# Fitting a nanobody to a Bacillus DUF2187 protein

The target, a DUF2187 domain-containing protein from Bacillus, poses a problem of mixed chemistry. Its surface places tyrosines and aliphatic side chains among charged groups, near a tail rich in lysine and arginine. A binder must cover nonpolar surface while finding partners for the polar groups it takes out of water.

Target sequence: MERTISTIKQGDYVQFPHRKDSSLKLTGYVVNILTNTIVVDISEMILSGKYKDIDTRQVVKHGRYKKVRVRKNKAS

Starting nanobody (VHH): QVQLVETGGGLVQPGGSLRLSCAASGFDISYSTVGWARQVPGKGLEWVSRISTGGDTLYQDSVKGRFTISRDNAKSTVYLQMNSLKPEDTAVYYCAKFRIDDFEVEWLWGQGTQVTVSS

A model of the two together, with the target as the first chain:
């Protein structure tokens, strides 16, 4: 059985634990994909005021994040 | 309640330009990641561009260098400047607001505006 390679793409939303506090889950979108890591923008979480002193760009090793589903809803 | 109203679509020749506008109400766009997605005929919905709360932008590779997202927080308006348009850009374009919850990311999006690029 040929396995479709699961691909992470620029713009995908992911969730991952904070490197130093695994009880803290961070969510954002992929801005860059590197050989061993991805770069994730979490700026919306930071500006909501919940997460001070956390960089808006996070580097996450492959295997340490999961894609999250994006539900589509009409605003009106 | 959140509303997003897209305008500015139309028929344009290849190589032409259009500027899309999105009037947002019911939330403060200065605290949201906002962006544009499009529905290409025969394909699924795909993201086009996002602008973060801090002003950083992200573009799908097929539109980089041709499309520019911007916003005017005081007018609660998001823009997409589309230059060097190609037939492949033909789609319904949707303004989008992202909402992040515990285990859920949601696109809230409007009715859309049709962009047709044809000679």
């Amino acid at each position: 059985m040929e396995r479709t390679i699961s691909t992470i793409k620029q713009g995908d939303y992911v969730q991952f634990p904070h490197r130093k506090d695994s009880s803290l889950k961070l969510t954002g979108y992929v801005v860059n994909i590197l050989t061993n890591t991805i770069v994730v923008d979490i700026s919306e979480m930071i500006l909501s005021g919940k997460y001070k002193d956390i960089d808006t760009r996070q580097v996450v090793k492959h295997g340490r994040y999961k894609k999250v589903r994006v539900r589509k809803n009409k605003a009106s | 309640q959140v509303q997003l109203v897209e305008t500015g679509g139309g028929l344009v020749q290849p190589g032409g330009s259009l500027r899309l506008s999105c009037a947002a109400s019911g939330f403060d766009i200065s605290y949201s990641t906002v962006g544009w997605a499009r529905q290409v005929p025969g394909k699924g919905l795909e993201w086009v561009s996002r602008i973060s709360t801090g002003g950083d932008t992200l573009y799908q590779d097929s539109v980089k260098g041709r499309f520019t997202i911007s916003r005017d927080n005081a007018k609660s308006t998001v823009y997409l400047q589309m230059n060097s348009l190609k037939p492949e850009d033909t789609a319904v374009y949707y303004c989008a607001k992202f909402r992040i919850d515990d285990f859920e990311v949601e696109w809230l999006w409007g009715q859309g505006t049709q962009v047709t690029v044809s000679s």

Every structure and binding outcome here is computed, not measured. Residues are numbered sequentially along each chain, without an antibody scheme. Substitutions are always in the binder, whose variable loops are CDR1, CDR2 and CDR3. Each trial modifies the reference, meaning the best design so far, and is compared with it. The starting design has no reliably predicted position on the target.

## Trial 1

What happens when CDR3 takes on a large aromatic group, Val105 to Trp?

Result: The variant comes out behind in the prediction. Tryptophan offers more surface but needs more room. Neither design docks reliably, so contacts cannot explain the decline.

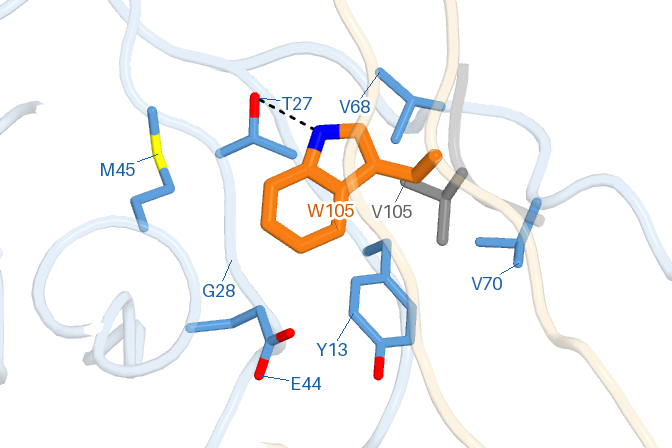
Val105 to Trp near target Tyr13, Val68 and Val70, with the old side chain gray, the new one orange and target residues blue. In every panel, a dashed line is a polar contact in that particular model; some don't hold up in repeat predictions, and the text doesn't count them.

## Trial 2

How do Thr33 to Leu, Thr53 to Asp and Phe98 to Tyr, one in each CDR, fare together?

Result: Predicted affinity is lower. The set adds nonpolar bulk, a negative charge and a hydroxyl, but the binder's placement stays uncertain and no single cause emerges.

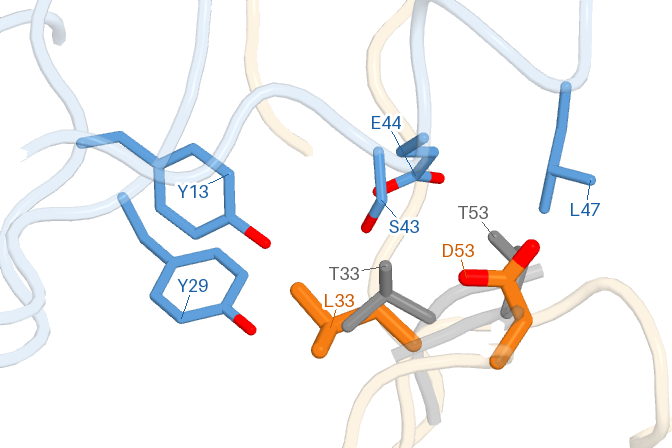
Thr33 to Leu and Thr53 to Asp, with target Tyr29, Glu44 and Leu47.

## Trial 3

What follows from Ser52 to Ile and Leu58 to Arg in CDR2, with Glu106 to His in CDR3?

Result: The calculation disfavors the combination. It makes the binder more positive, but yields no dependable complex in which to judge that change.

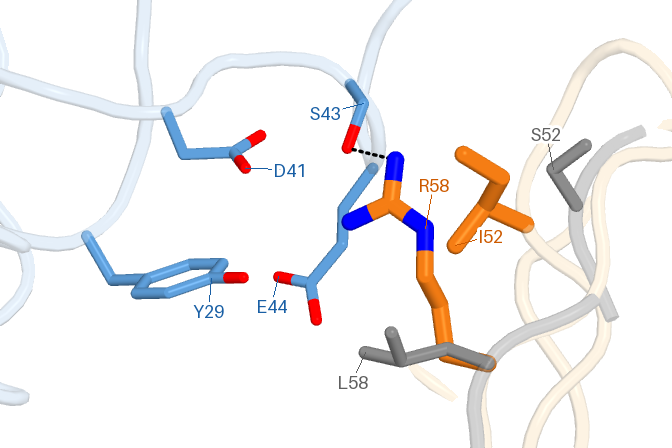
Leu58 to Arg and Ser52 to Ile near target Tyr29 and Asp41, with the old binder overlaid on the new pose.

## Trial 4

What is the effect of Asp56 to Gln in CDR2, plus Phe98 to Met and Ile100 to Lys in CDR3?

Result: This variant scores below the reference. An acid and an aromatic ring are removed and a nonpolar position becomes charged, while the binding geometry remains unresolved.

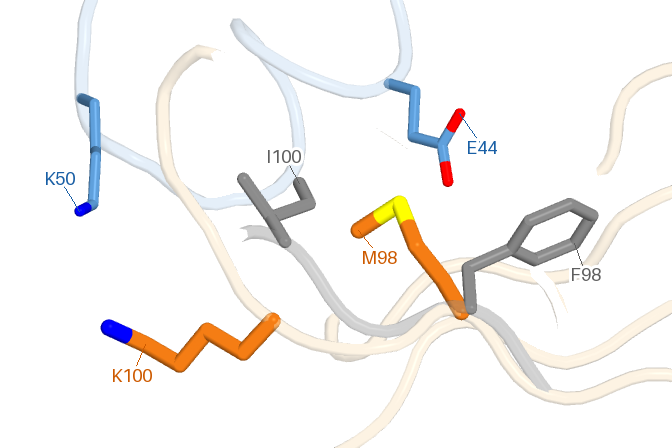
Ile100 to Lys and Phe98 to Met with target Glu44 and Lys50, the old binder overlaid on the new pose.

## Trial 5

How does the design respond to Arg50 to Tyr and Ser52 to Asp in CDR2, with Phe103 to Arg in CDR3?

Result: These substitutions are expected to hurt. CDR2 becomes more negative and CDR3 more positive, with no trustworthy contacts to show which matters.

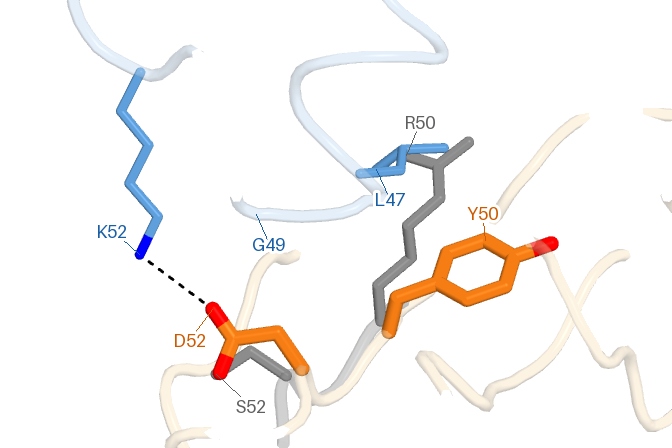
Arg50 to Tyr and Ser52 to Asp with target Leu47, Gly49 and Lys52, the old binder overlaid on the new pose.

## Trial 6

What do Thr33 to Ala, Ser52 to Arg and Trp107 to Met do across the three CDRs?

Result: The trio comes out behind in the prediction, leaving the starting design as the reference. Two side chains shrink and one grows, again without a settled binding arrangement to interpret.

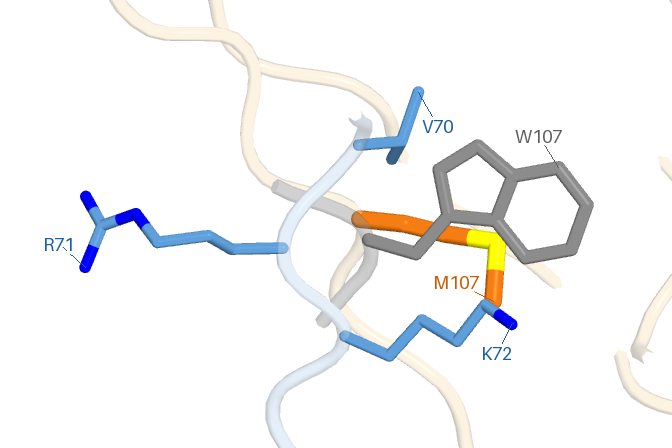
Trp107 to Met beside target Val70, Arg71 and Lys72.

## Trial 7

What does Trp107 to Met do alone?

Result: Predicted affinity is far higher, and this variant becomes the reference. The binder now has a well-defined position. Its Met107 rests against target Lys72 and forms backbone-to-backbone hydrogen bonds with target Arg71 and Asn73, pairing CDR3 with the tail.

Tryptophan has the same backbone groups, so the slimmer, flexible methionine probably helps by letting the chains approach. The comparison with trial 6 suggests that Ala33, Arg52 or both cancel this benefit there.

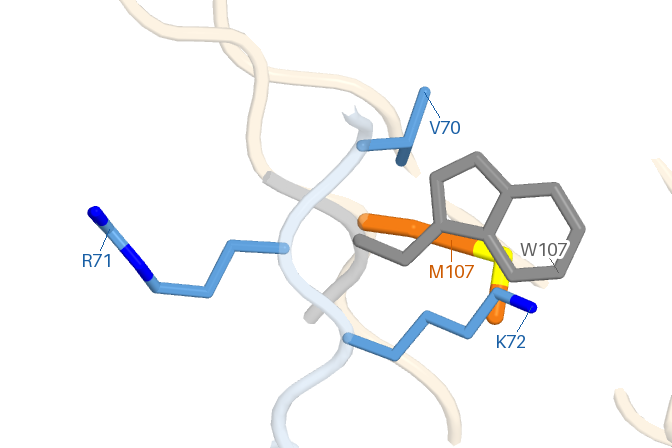
Trp107 to Met as a single substitution, with target Val70, Arg71 and Lys72.

## Trial 8

How do Thr33 to Lys in CDR1 and Asp102 to Trp and Val105 to Met in CDR3 affect the design?

Result: The variant scores far below the reference and no longer docks reliably. In the reference, Thr33 hydrogen-bonds to target Glu44, Asp102 forms a salt bridge with target Lys50, and Val105 fits against target Tyr13 and Val70. All three replacements are larger, so crowding is a plausible cause.

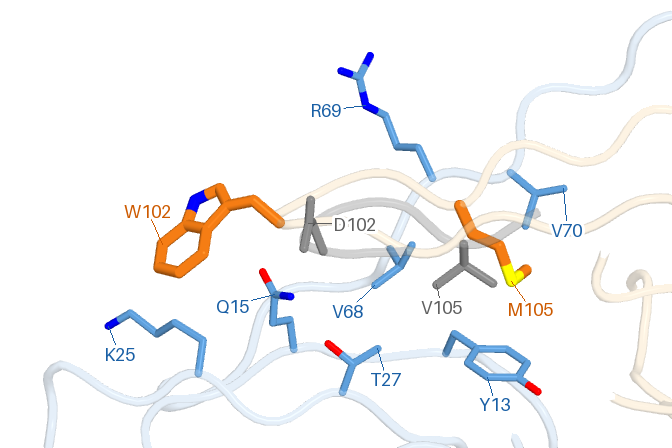
Val105 to Met and Asp102 to Trp, with target Tyr13, Lys25, Thr27 and Val70.

## Trial 9

What changes with Leu58 to Asn, a polar replacement of similar size in CDR2?

Result: Predicted affinity is lower. Both side chains touch target Tyr29 and Val31, but an amide likely suits this nonpolar patch less well. Elsewhere, binder Thr53 loses its hydrogen bond to target Ser43, and binder Trp109 its packing against target Lys72.

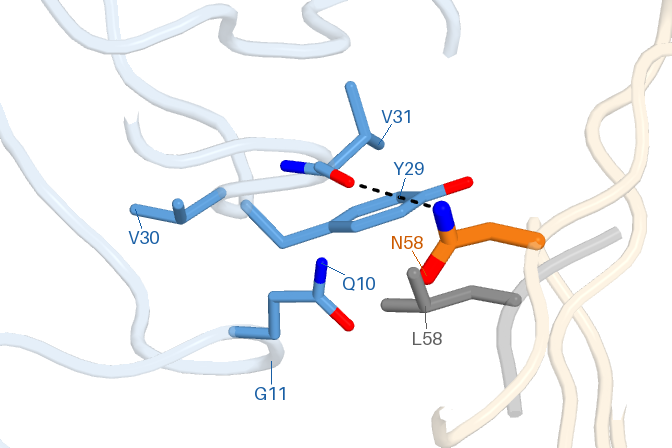
Leu58 to Asn beside target Gly11, Tyr29 and Val31.

## Trial 10

Where do Arg50 to Gly, Leu58 to Lys and Glu106 to Ser leave the design?

Result: It is disfavored by the calculation, and its placement becomes uncertain. In the reference, Arg50 hydrogen-bonds to the backbone of target Gly11 and lies against target Tyr13 and Tyr29, while Glu106 hydrogen-bonds to target Asn73. Removing these side chains, or putting a charge on the patch that Leu58 covers, could explain the decline.

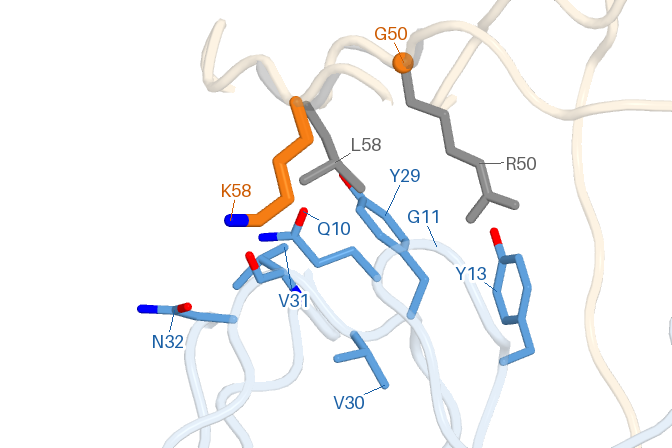
Leu58 to Lys and Arg50 to Gly near target Gly11, Tyr13 and Tyr29, with the variant overlaid on the earlier design's pose.

## Trial 11

What comes of Ser52 to Arg and Thr53 to Ile in CDR2, with Ile100 to Val in CDR3?

Result: The variant falls far behind in the prediction, with no dependable docking. The reference's Ser52 only grazes target Tyr29, Asp41 and Ser43, its Thr53 hydrogen-bonds to that serine, and its Ile100 meets target Tyr13, Thr27 and Glu44. Arginine may be too long for position 52, which would also fit trial 6, but it is not tested alone.

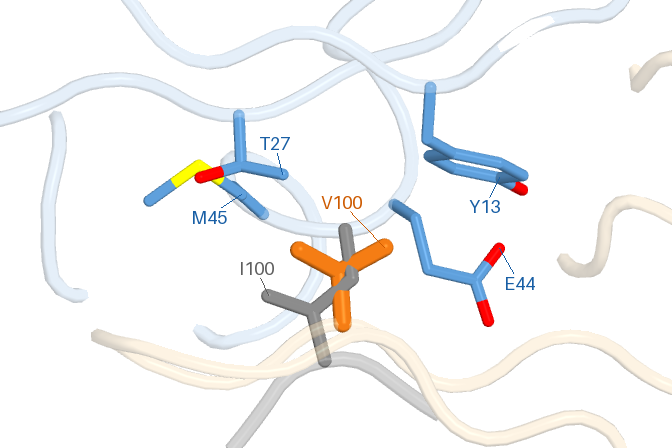
Ile100 to Val among target Tyr13, Thr27, Glu44 and Met45.

## Trial 12

How do Ser52 to His, Thr53 to Val and Phe98 to Tyr compare with the reference?

Result: The calculation favors them, and all three carry forward. His52 lies against target Tyr29, which serine hardly reaches. Val53 gives up the hydrogen bond to target Ser43 but keeps contact with target Leu47 and adds Glu44. Tyr98 touches target Val70 as well as Tyr13.

Binder Leu45, in the framework, gains a backbone hydrogen bond to target Lys72, although binder Thr33 and Leu58 lose some packing. Modest changes in shape seem to improve the fit, with the credit shared.

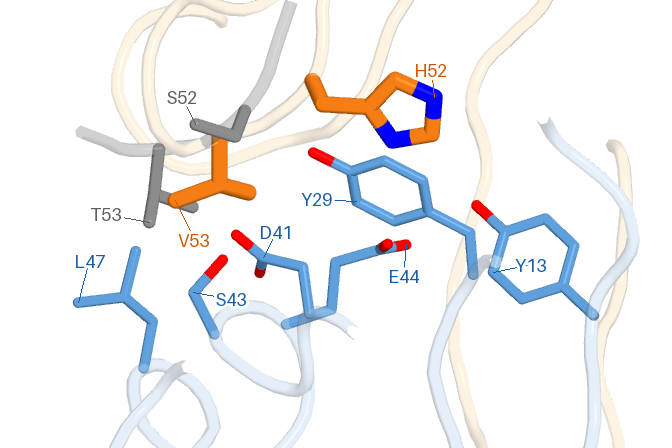
Thr53 to Val and Ser52 to His, with target Tyr29, Ser43, Glu44 and Leu47.

## Trial 13

What happens with Arg50 to Leu in CDR2, alongside Asp101 to Ile and Phe103 to Tyr in CDR3?

Result: Predicted affinity is much lower. Leu50 cannot supply arginine's side-chain hydrogen bond to target Gly11, and neither it nor Ile101 finds a lasting partner. Tyr103 only brushes target Gln15 and Val68, whereas phenylalanine rests on target Lys25. The salt bridge from binder Asp102 to target Lys50 also disappears, so several losses may contribute.

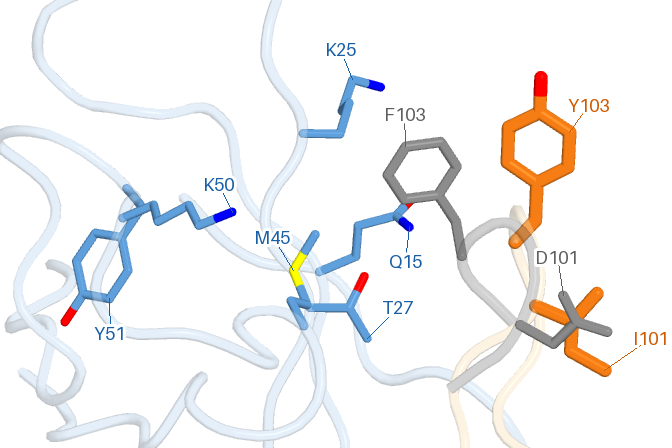
Phe103 to Tyr and Asp101 to Ile, with target Gln15, Lys25 and Lys50.

## Trial 14

What does a lone charge reversal, Arg50 to Glu, do?

Result: It is expected to hurt greatly, and the complex loses its defined arrangement. Glutamate is shorter than arginine and cannot donate the hydrogen bond to the backbone of target Gly11. It may also cover target Tyr13 less well. This isolated change suggests that losing Arg50 contributes in trials 10 and 13.

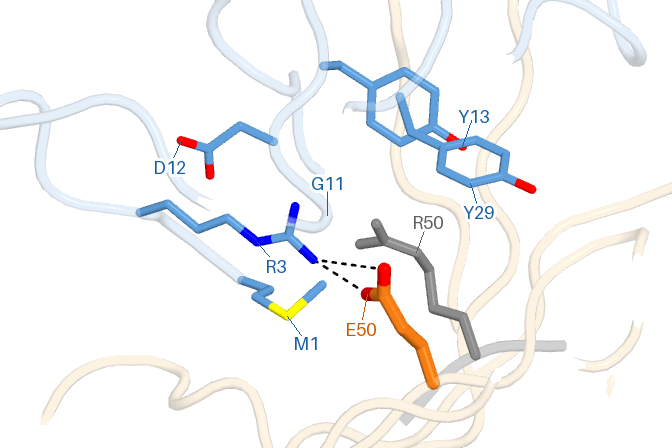
Arg50 to Glu near target Gly11, Asp12, Tyr13 and Tyr29.

## Trial 15

How does Tyr31 to Glu in CDR1 fare with Ile100 to Val and Asp102 to Pro in CDR3?

Result: The variant comes out ahead in the prediction and becomes the reference. Position 102 trades its salt bridge with target Lys50 for backbone hydrogen bonds to target Gln15 and Thr27 and packing against target Met45 and Tyr51. Proline may hold the loop in a suitable shape while supplying nonpolar surface.

Val100 meets target Tyr13 as well as Thr27 and Glu44, so valine is acceptable here despite trial 11. Glu31, like the tyrosine it replaces, only skims target Leu47. The contacts point toward proline without isolating it. One possible cost is that binder Arg99 now approaches the similarly charged target Arg71.

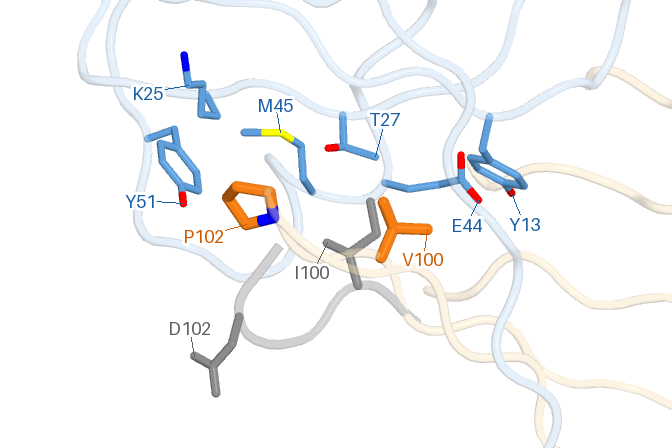
Asp102 to Pro and Ile100 to Val near target Thr27, Met45 and Tyr51, with the old binder overlaid on the new pose.

## Trial 16

What follows from Leu58 to Gly in CDR2, with Tyr98 to Phe and Arg99 to Asp in CDR3?

Result: The calculation strongly disfavors the set. Gly58 gives up leucine's contacts with target Gln10, Gly11 and Tyr29, and binder Arg50 comes off target Tyr13. Phe98 retains contact with that tyrosine and adds target Val70. Asp99 removes the positive charge near target Arg71 but gains no stable partner. Losing leucine is the likeliest cause, in keeping with trial 9.

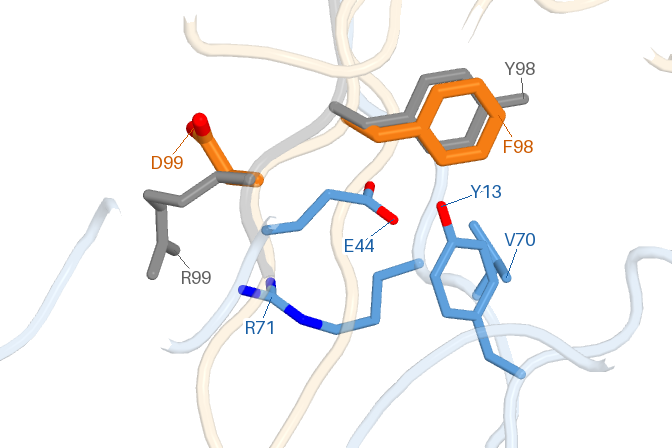
Tyr98 to Phe and Arg99 to Asp, with target Tyr13, Val70 and Arg71.

## Trial 17

What is the effect of Thr33 to Ala, Gly54 to Thr and Asp101 to Thr, one in each CDR?

Result: The variant scores above the reference and replaces it. Thr54 hydrogen-bonds to target Tyr29, where glycine has no persistent contact. Position 101 goes from a glancing touch on target Thr27 to a backbone hydrogen bond. Ala33 gives up threonine's hydrogen bond to target Glu44, but binder His52 and the backbone of Val53 now bond to that glutamate.

Binder Asp56 also settles against target Tyr29 and no longer sits close to the negative target Asp41. Together these gains appear to outweigh the packing that binder Arg50 loses. The tolerance of Ala33 adds suspicion to Arg52 in trial 6.

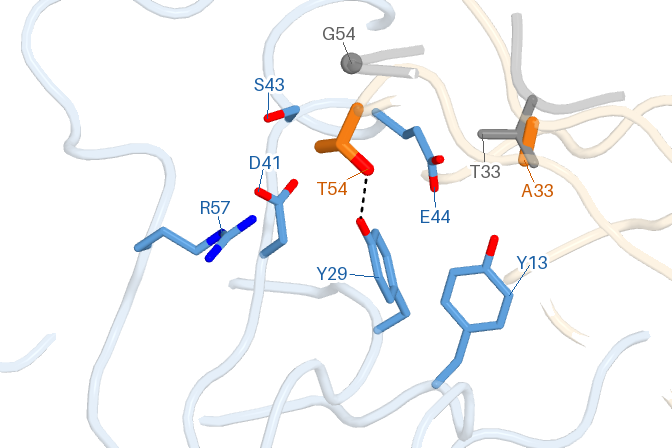
Thr33 to Ala and Gly54 to Thr, with target Tyr13, Tyr29, Asp41 and Glu44.

## The resulting design

The design from trial 17 is the best overall, with a confidently modelled interface and far higher predicted affinity than the start. It carries Tyr31 to Glu, Thr33 to Ala, Ser52 to His, Thr53 to Val, Gly54 to Thr, Phe98 to Tyr, Ile100 to Val, Asp101 to Thr, Asp102 to Pro and Trp107 to Met.

Final sequence: QVQLVETGGGLVQPGGSLRLSCAASGFDISESAVGWARQVPGKGLEWVSRIHVTGDTLYQDSVKGRFTISRDNAKSTVYLQMNSLKPEDTAVYYCAKYRVTPFEVEMLWGQGTQVTVSS

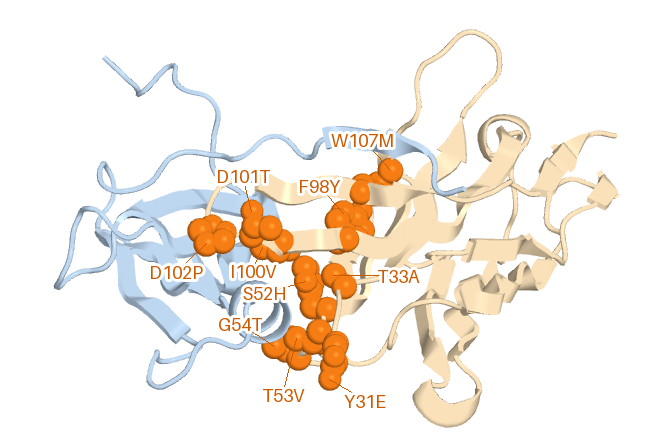
The whole final complex, with the target pale blue, the binder pale orange and side chains that differ from the start as orange spheres.

## What this target wants from a binder

The predictions favor backbone pairing with the target's tail, where binder Val105, Met107 and Trp109 run along target Arg71, Asn73 and Ala75. Methionine at 107 is the only substitution that shows a predicted gain on its own. Acidic side chains at binder 104 and 106 complement target Arg71.

Across the target's strands and helix, the favored designs use compact nonpolar side chains at binder 53, 100 and 102, with the backbones of 101 and 102 bonding to target Thr27. In CDR2 they keep Arg50 as a donor to target Gly11 and Leu58 as nonpolar cover, while His52, Thr54 and Asp56 provide polar partners for target Glu44 or Tyr29.

The calculations argue against reversing the charge at binder 50 or making 58 polar. Less certainly, since the evidence comes mostly from combined substitutions, they disfavor glycine at 58, long basic side chains at 33 and 52, and extra bulk at 102 and 105.